Fitting a nanobody to an OsmC family protein

How does a binder grip a surface where greasy and polar groups lie side by side? That was the problem posed by this site on an OsmC family protein from Haemophilus influenzae, where hydrocarbon side chains sat among amides, charges and exposed backbone. Covering hydrocarbon releases water, but covering a polar group has a cost unless the binder supplies a partner.

The target sequence was: MKLFTPNDSISLYSQVNFDNQSLQKSAVDYFAVSILGGILSSVKAHFAQQRADIVEMEGKIWLNLANPLTLLGVRGYSEQPVINDGKIKIFISSDLTDETFTQLTQNALRYCFIYNTITKAFPLNIEFEQVL

The starting nanobody was: QVQLVESGGGLVQAGGSLRLSCAASGILSEFNFLAWYRQDPGKQRALVARINSGGYTVYDDSVKGRFTISRDNAKNTVHLQMNSLKPEDTAVYYCNAIRQLPYKKYWGQGTQVTVSS

Folding the sequences together gives this model.
């Protein structure tokens, strides 16, 4: 299945597979990557705006699904399948005081388009850690 | 600093109703999500119902059509109306609130619901 955006296209794995060890990406996987990528981009841009150098940045995302059996068509399950919540861990290689680091990361989230949109729908716990 | 206090639990016969209430010591509108969780012996807390600041609700399938979560920002409370109760609904029920930025979770101390057959 191929999806088109104004600038590009993406090939999808067409099914959500909770036990799949395939390397193919599902729509939920791309959604998770888009959330993480949008947040990392906003953090990078905000640090650059404040003239704070980032040596390296890495993030991981986990999403918990509610009512996934309804999505799989299991009998007796009819509640809406949704994303229940999410967690992101972000590691930033920078040389800042703890106070400055906290202020920059919190401000980055405050002005992040994707973060502010997604957190209308479900809780998203983002933990930042300064390394090095 | 934020305290959540549950009330309305107790013993009820199967088929009966209970209304759980949770009063917050802070400003309820500052929380992005309000929820009720339950805990069965030996298990982790599980989501029963959640409401966001815009009124969007999510329910666990086991309570479909029987439970209703609501919030009253004027009274600084969140409620769980529990109808058509079954013995399997017996658990400790916890009020939960989440402030999204900075991220913080708050829990009440829990209220026991016991449904007799």
């Amino acid at each position: 299945m191929k999806l088109f955006t104004p600038n590009d296209s993406i090939s999808l794995y067409s099914q959500v597979n909770f036990d799949n060890q395939s390397l193919q990406k599902s729509a939920v996987d791309y959604f998770a990557v888009s959330i993480l990528g949008g947040i990392l981009s906003s953090v990078k841009a905000h640090f650059a705006q404040q003239r704070a150098d980032i040596v390296e940045m890495e993030g991981k995302i986990w999403l918990n699904l509610a009512n996934p059996l309804t999505l799989l068509g299991v009998r007796g399950y009819s509640e809406q399948p949704v994303i229940n919540d999410g967690k992101i861990k972000i590691f930033i290689s920078s040389d800042l005081t703890d106070e400055t680091f906290t202020q920059l990361t919190q401000n980055a989230l405050r002005y992040c388009f994707i973060y502010n949109t997604i957190t209308k729908a479900f809780p998203l716990n983002i933990e930042f850690e300064q390394v090095l | 600093q934020v305290q959540l206090v549950e009330s309305g639990g107790g013993l009820v016969q199967a088929g009966g109703s209970l209304r759980l209430s949770c009063a917050a010591s802070g400003i309820l509108s500052e929380f992005n999500f309000l929820a009720w969780y339950r805990q069965d012996p030996g298990k982790q807390r599980a989501l029963v119902a959640r409401i966001n600041s815009g009124g969007y609700t999510v329910y666990d399938d086991s309570v479909k059509g029987r439970f209703t979560i609501s919030r009253d920002n004027a009274k600084n409370t969140v409620h769980l109306q529990m109808n058509s109760l079954k013995p399997e609904d017996t658990a400790v029920y916890y009020c939960n609130a989440i402030r999204q930025l900075p991220y913080k979770k708050y829990w009440g101390q829990g209220t026991q619901v016991t449904v007799s057959s």

Numbering ran sequentially along each chain, without an antibody scheme. Every structure and every shift in binding came from computation, and none was checked by experiment. At each step, a script made substitutions in the best design so far, which we will call the reference.

We began with N52Y, Y56R, Y59W and I98F, and binding probably deteriorated sharply. In the reference, the binder's N52 hydrogen-bonded to the backbone of target K120, its Y59 backbone bonded to target N67, and I98 lay against target P123, while Y56 only grazed the site. The variant could not be placed reliably. Several larger side chains may have crowded the interface, but none could be singled out.

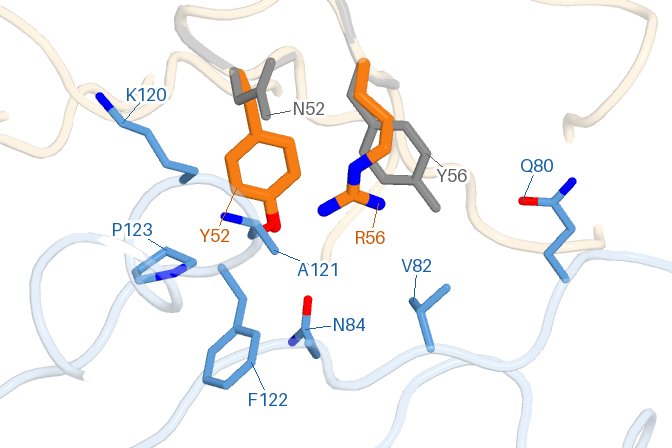
N52Y and Y56R laid onto the earlier pose near target Q80, V82, N84 and K120 to P123, with old side chains gray, new ones orange and target residues blue. These views use one predicted model apiece and draw its polar contacts as dashes; only those that persist from model to model count as bonds in the text.

N52W, P102Y and Y103H, compared with the reference, were predicted to reduce affinity greatly. Again no dependable complex emerged. Tryptophan replaced the small amide bonded to target K120, tyrosine replaced a proline skimming target Q106, and histidine offered a smaller, more polar ring where Y103 had covered target L124 and N125.

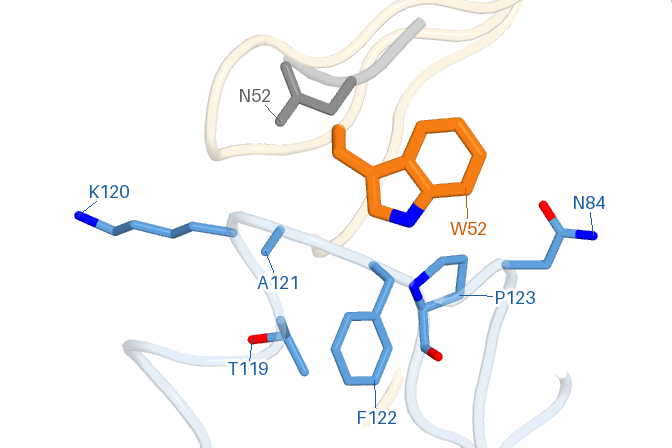
N52W beside target N84 and T119 to P123.

By the model's reckoning, the variant with F33L, Y56W, L101E and Y103W was a far weaker binder. Its position was uncertain, leaving only the old contacts to reason from. The binder's F33 had rested on target A121, F122 and P123, and L101 on target L109 and R110. Glutamate might pair with that arginine, but would make a poor neighbor for the leucine.

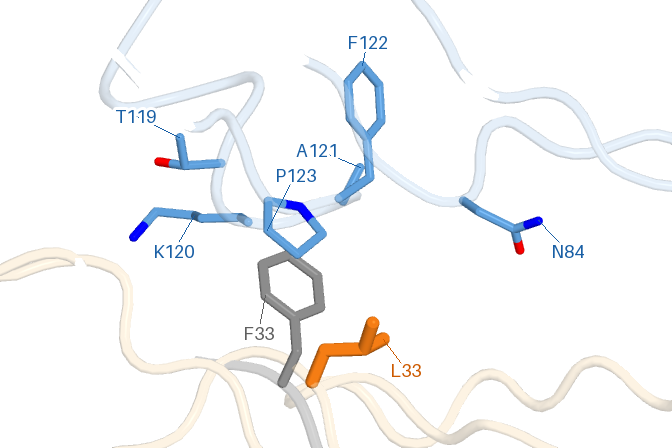
F33L beside target N84 and T119 to P123.

Carrying N52Y, L101I and Y103T, the binder formed a much weaker computed interaction, with no trustworthy arrangement. Isoleucine kept position 101 greasy, but the amide facing target K120 was gone, and threonine was probably too short to cover target L124 and N125.

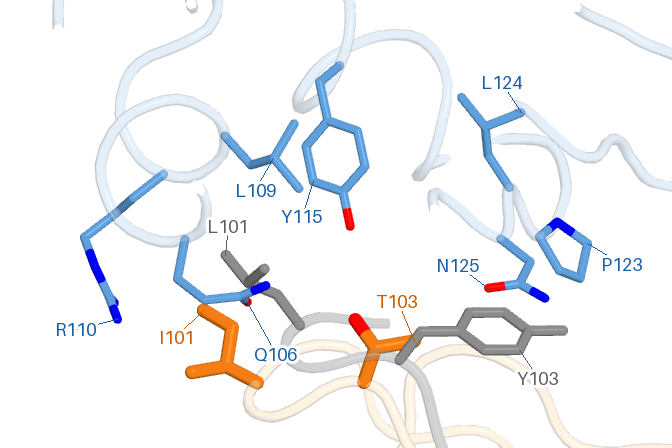
L101I and Y103T laid onto the earlier pose near target Q106, L109, R110, Y115 and P123 to N125.

For the variant with F33Y, Y56H, P102S and Y103W, binding probably fell steeply. The model could not settle on a complex. Tyrosine added a hydroxyl to the ring on the target's nonpolar A121 to P123 stretch, and serine may have loosened CDR3, though neither effect was isolated. The starting nanobody remained the reference.

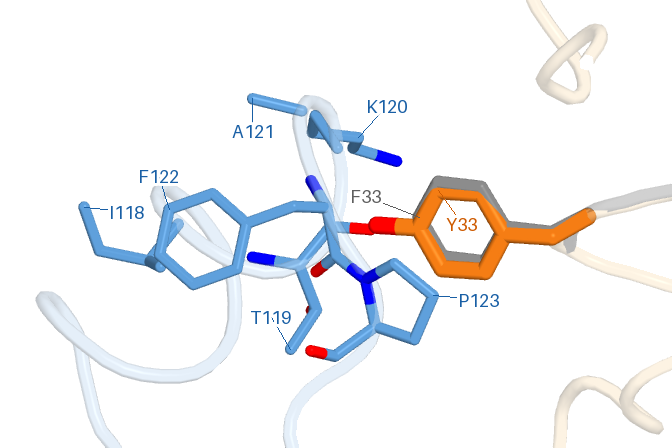
F33Y laid onto the earlier pose near target I118 to P123.

V58I alone was predicted to preserve affinity, more or less. Valine in CDR2 had sat against target V82, whereas isoleucine only brushed V82 and N84, and the binder's D61 lost its backbone bond to target N67. The extra carbon bought nothing evident and was not kept.

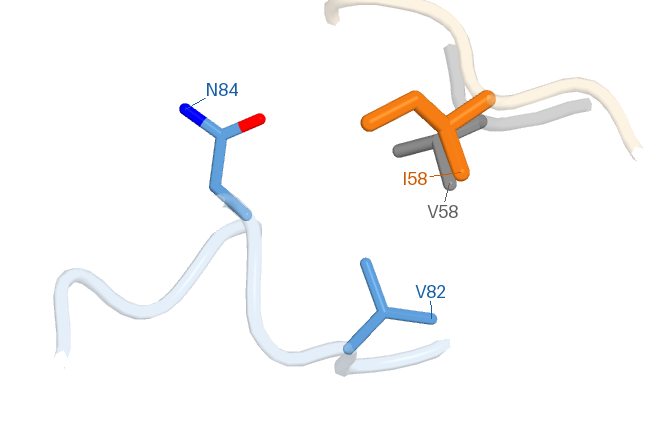
V58I beside target V82 and N84.

By the model's reckoning, Q100L, L101I and Y103W together made a stronger binder. All three lay in CDR3. Glutamine had hydrogen-bonded to target Y115 and the L124 backbone, while leucine simply leaned on target T119. I101 kept the contacts with target L109 and R110 and added Q106 and Y115. The broader ring of W103 covered target P123 as well as L124 and N125.

Elsewhere, the binder's D61 and K64 gained hydrogen bonds to target Q80, while R50, V58 and Y59 each gave up a contact. Broader nonpolar coverage plausibly outweighed the lost bonds, but the credit belonged to the set, which became the reference.

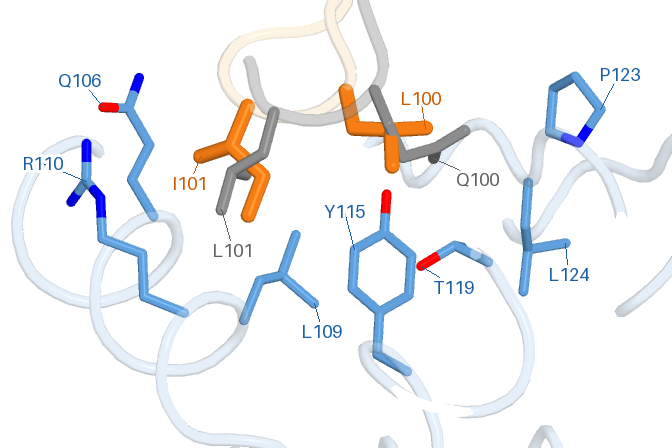
Q100L and L101I among target Q106, L109, R110, Y115, T119, P123 and L124.

Carrying I101V, the binder formed a weaker modelled interaction than the reference. Valine still met target Q106 and Y115 but no longer reached L109 or R110. Since only a methyl group had been removed, reach across this helical patch seemed to matter. Isoleucine stayed.

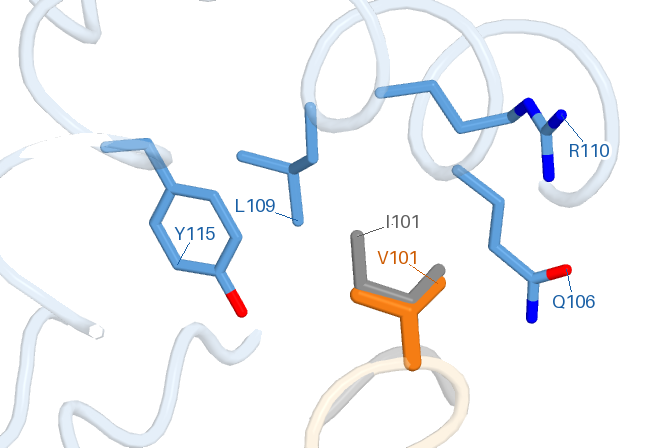
I101V facing target Q106, L109, R110 and Y115.

For the V58R variant, binding probably improved. In the reference, valine no longer held any lasting contact. Arginine lay against target V82 and hydrogen-bonded to target N84, although the binder's D61 lost its bond to the target's Q80 backbone. A long hydrocarbon stem with a polar tip apparently suited this mixed strand in a way that valine and isoleucine had not. R58 joined the reference.

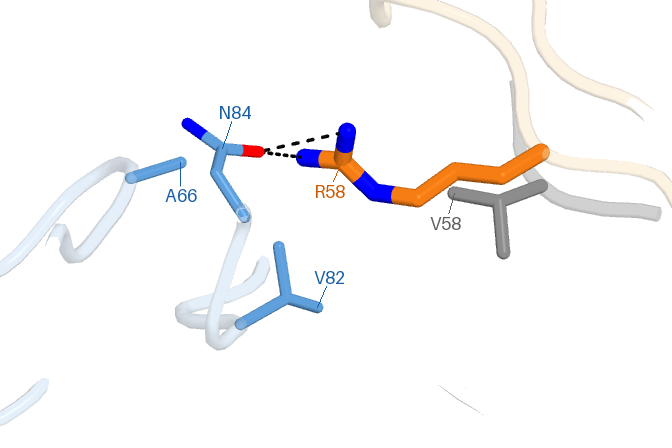
V58R beside target A66, V82 and N84.

Y56V, R58L, L100Q and W103Y, compared with that reference, were predicted to reduce affinity greatly. Position 56 held no stable contact either way. L58 still touched target V82 but could not bond to N84, and Y103 let go of target P123. Q100 recovered its hydrogen bonds to target Y115 and the L124 backbone, yet these did not rescue the combination. More hydrogen bonds at one position need not mean a better interface.

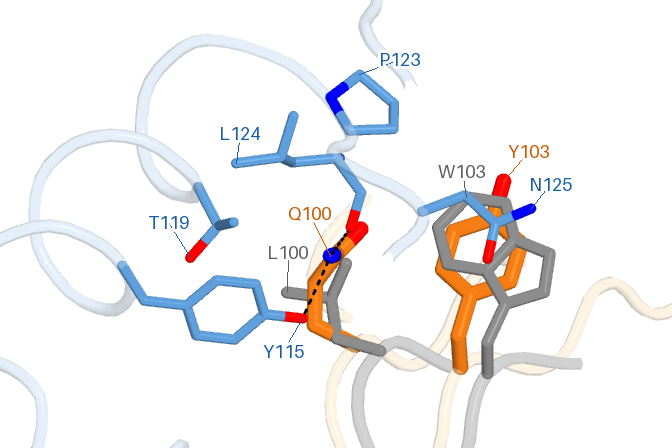
L100Q and W103Y beside target Y115, T119 and P123 to N125.

By the model's reckoning, the variant with F33Y, R50S and W103Y was a much weaker binder, and it had no credible placement. The binder's R50 had bonded to the backbone of target N84 and touched P123, a span serine could hardly cover. F33 and W103 also met that proline, so three of its partners had changed at once.

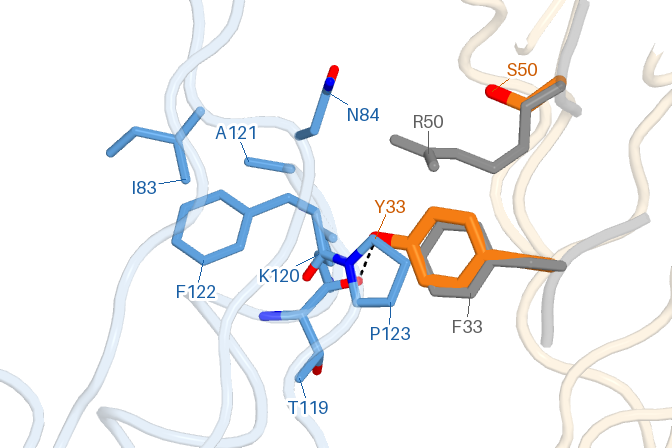
F33Y and R50S near target I83, N84 and T119 to P123.

Carrying N32D, the binder formed a computed interaction that roughly matched the reference. Neither residue at this CDR1 position engaged the target consistently, so the new charge had no evident partner. It was not retained.

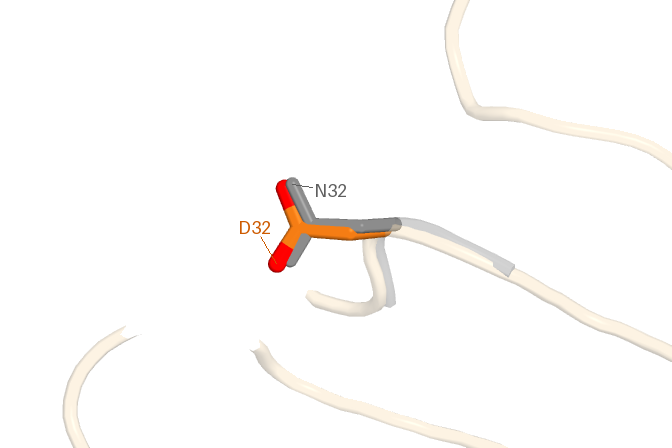
N32D, with no target residue close enough to be drawn.

For the F31M variant, binding probably persisted about unchanged. Phenylalanine and methionine alike stayed clear of lasting contact in CDR1, and the reference stood.

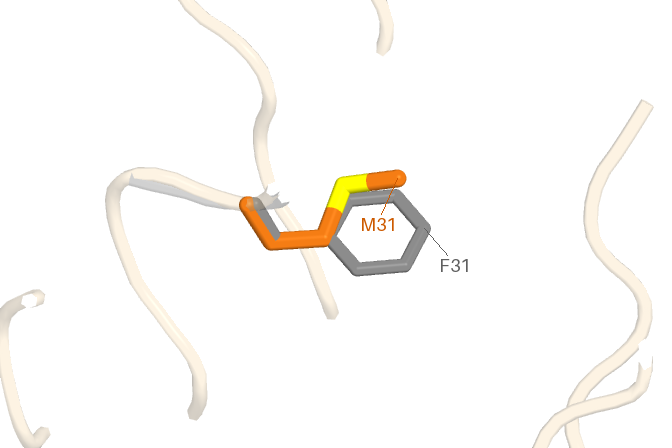
F31M, with no target residue near enough to appear.

F31M, L34V, G54D and K105E together were predicted to enhance affinity. Positions 31, 34 and 105 made no regular contact before or after. In CDR2, however, D54 formed a salt bridge with target K120, where glycine had offered nothing. That charge pair was the likeliest explanation, particularly as F31M had been neutral alone, but D54 was never tested by itself. All four substitutions entered the reference.

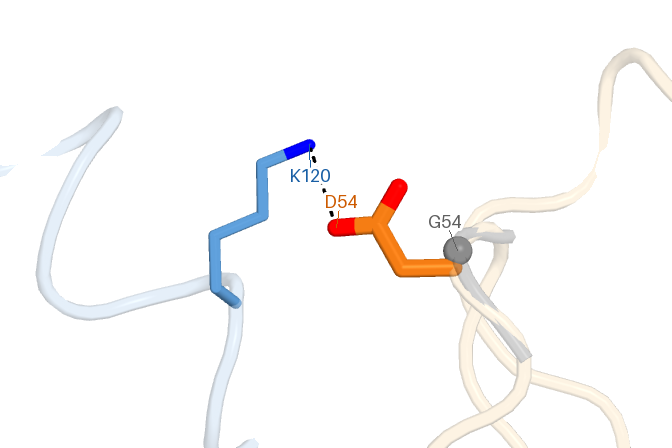
G54D beside target K120.

By the model's reckoning, F33R, N52G, R58F and P102Y gave a far weaker binder, whose position could not be established. Arginine brought charge to where F33 had covered target T119 to P123. Glycine removed the amide bonded to target K120, and phenylalanine could not replace the bonds from R58 to target N84 and the I83 backbone.

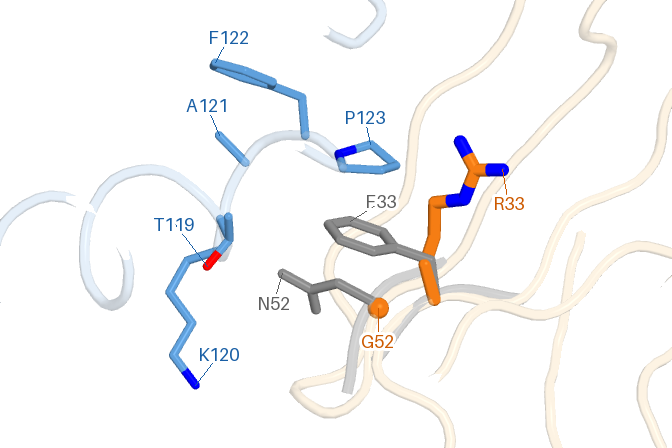
F33R and N52G laid onto the earlier pose near target T119 to P123.

Carrying P102Y alone, the binder formed a much weaker modelled interaction. Tyrosine touched target Q106 just as proline had, but the neighboring I101 lost contact with target Q106, L109 and R110. Proline restricts the backbone, so it may have been holding I101 against the helix. This substitution could also have contributed to the two earlier losses that included it.

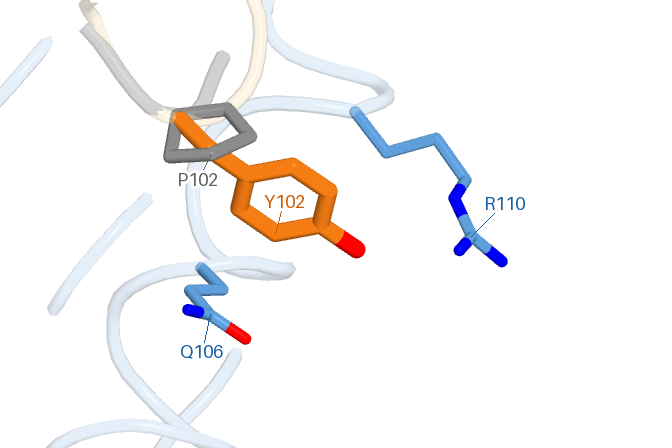
P102Y beside target Q106 and R110.

The best design overall therefore carried F31M, L34V, G54D, V58R, Q100L, L101I, Y103W and K105E. It was predicted to bind far better than the starting nanobody, with moderate confidence in the modelled interface.

Its sequence was: QVQLVESGGGLVQAGGSLRLSCAASGILSEMNFVAWYRQDPGKQRALVARINSDGYTRYDDSVKGRFTISRDNAKNTVHLQMNSLKPEDTAVYYCNAIRLIPWKEYWGQGTQVTVSS

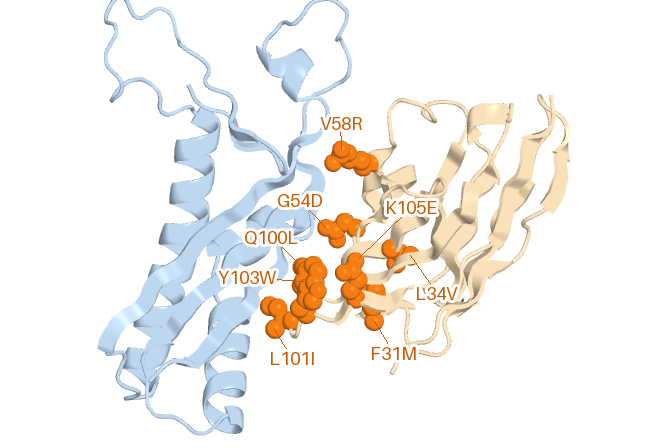
The whole final complex, with the target pale blue, the binder pale orange and side chains that differ from the start as orange spheres.

So what did this target want? The predictions favored nonpolar cover around the target's T119 to N125 stretch, supplied by the binder's F33, I98, L100 and W103. Against the helical patch at target Q106, L109, R110 and Y115, they favored isoleucine at binder position 101, with proline beside it. On the polar side, they favored long donors, R50 and R58, at target N84, and a small amide and an acid, N52 and D54, at target K120. Framework residues D61 and K64 added hydrogen bonds to target N67 and Q80.

The clearest things to avoid were shortening position 101 to valine and replacing P102 with tyrosine. Every variant that altered F33, R50 or N52 also fared badly in the predictions, though always alongside other substitutions, so leaving them alone was a sensible precaution rather than a demonstrated rule.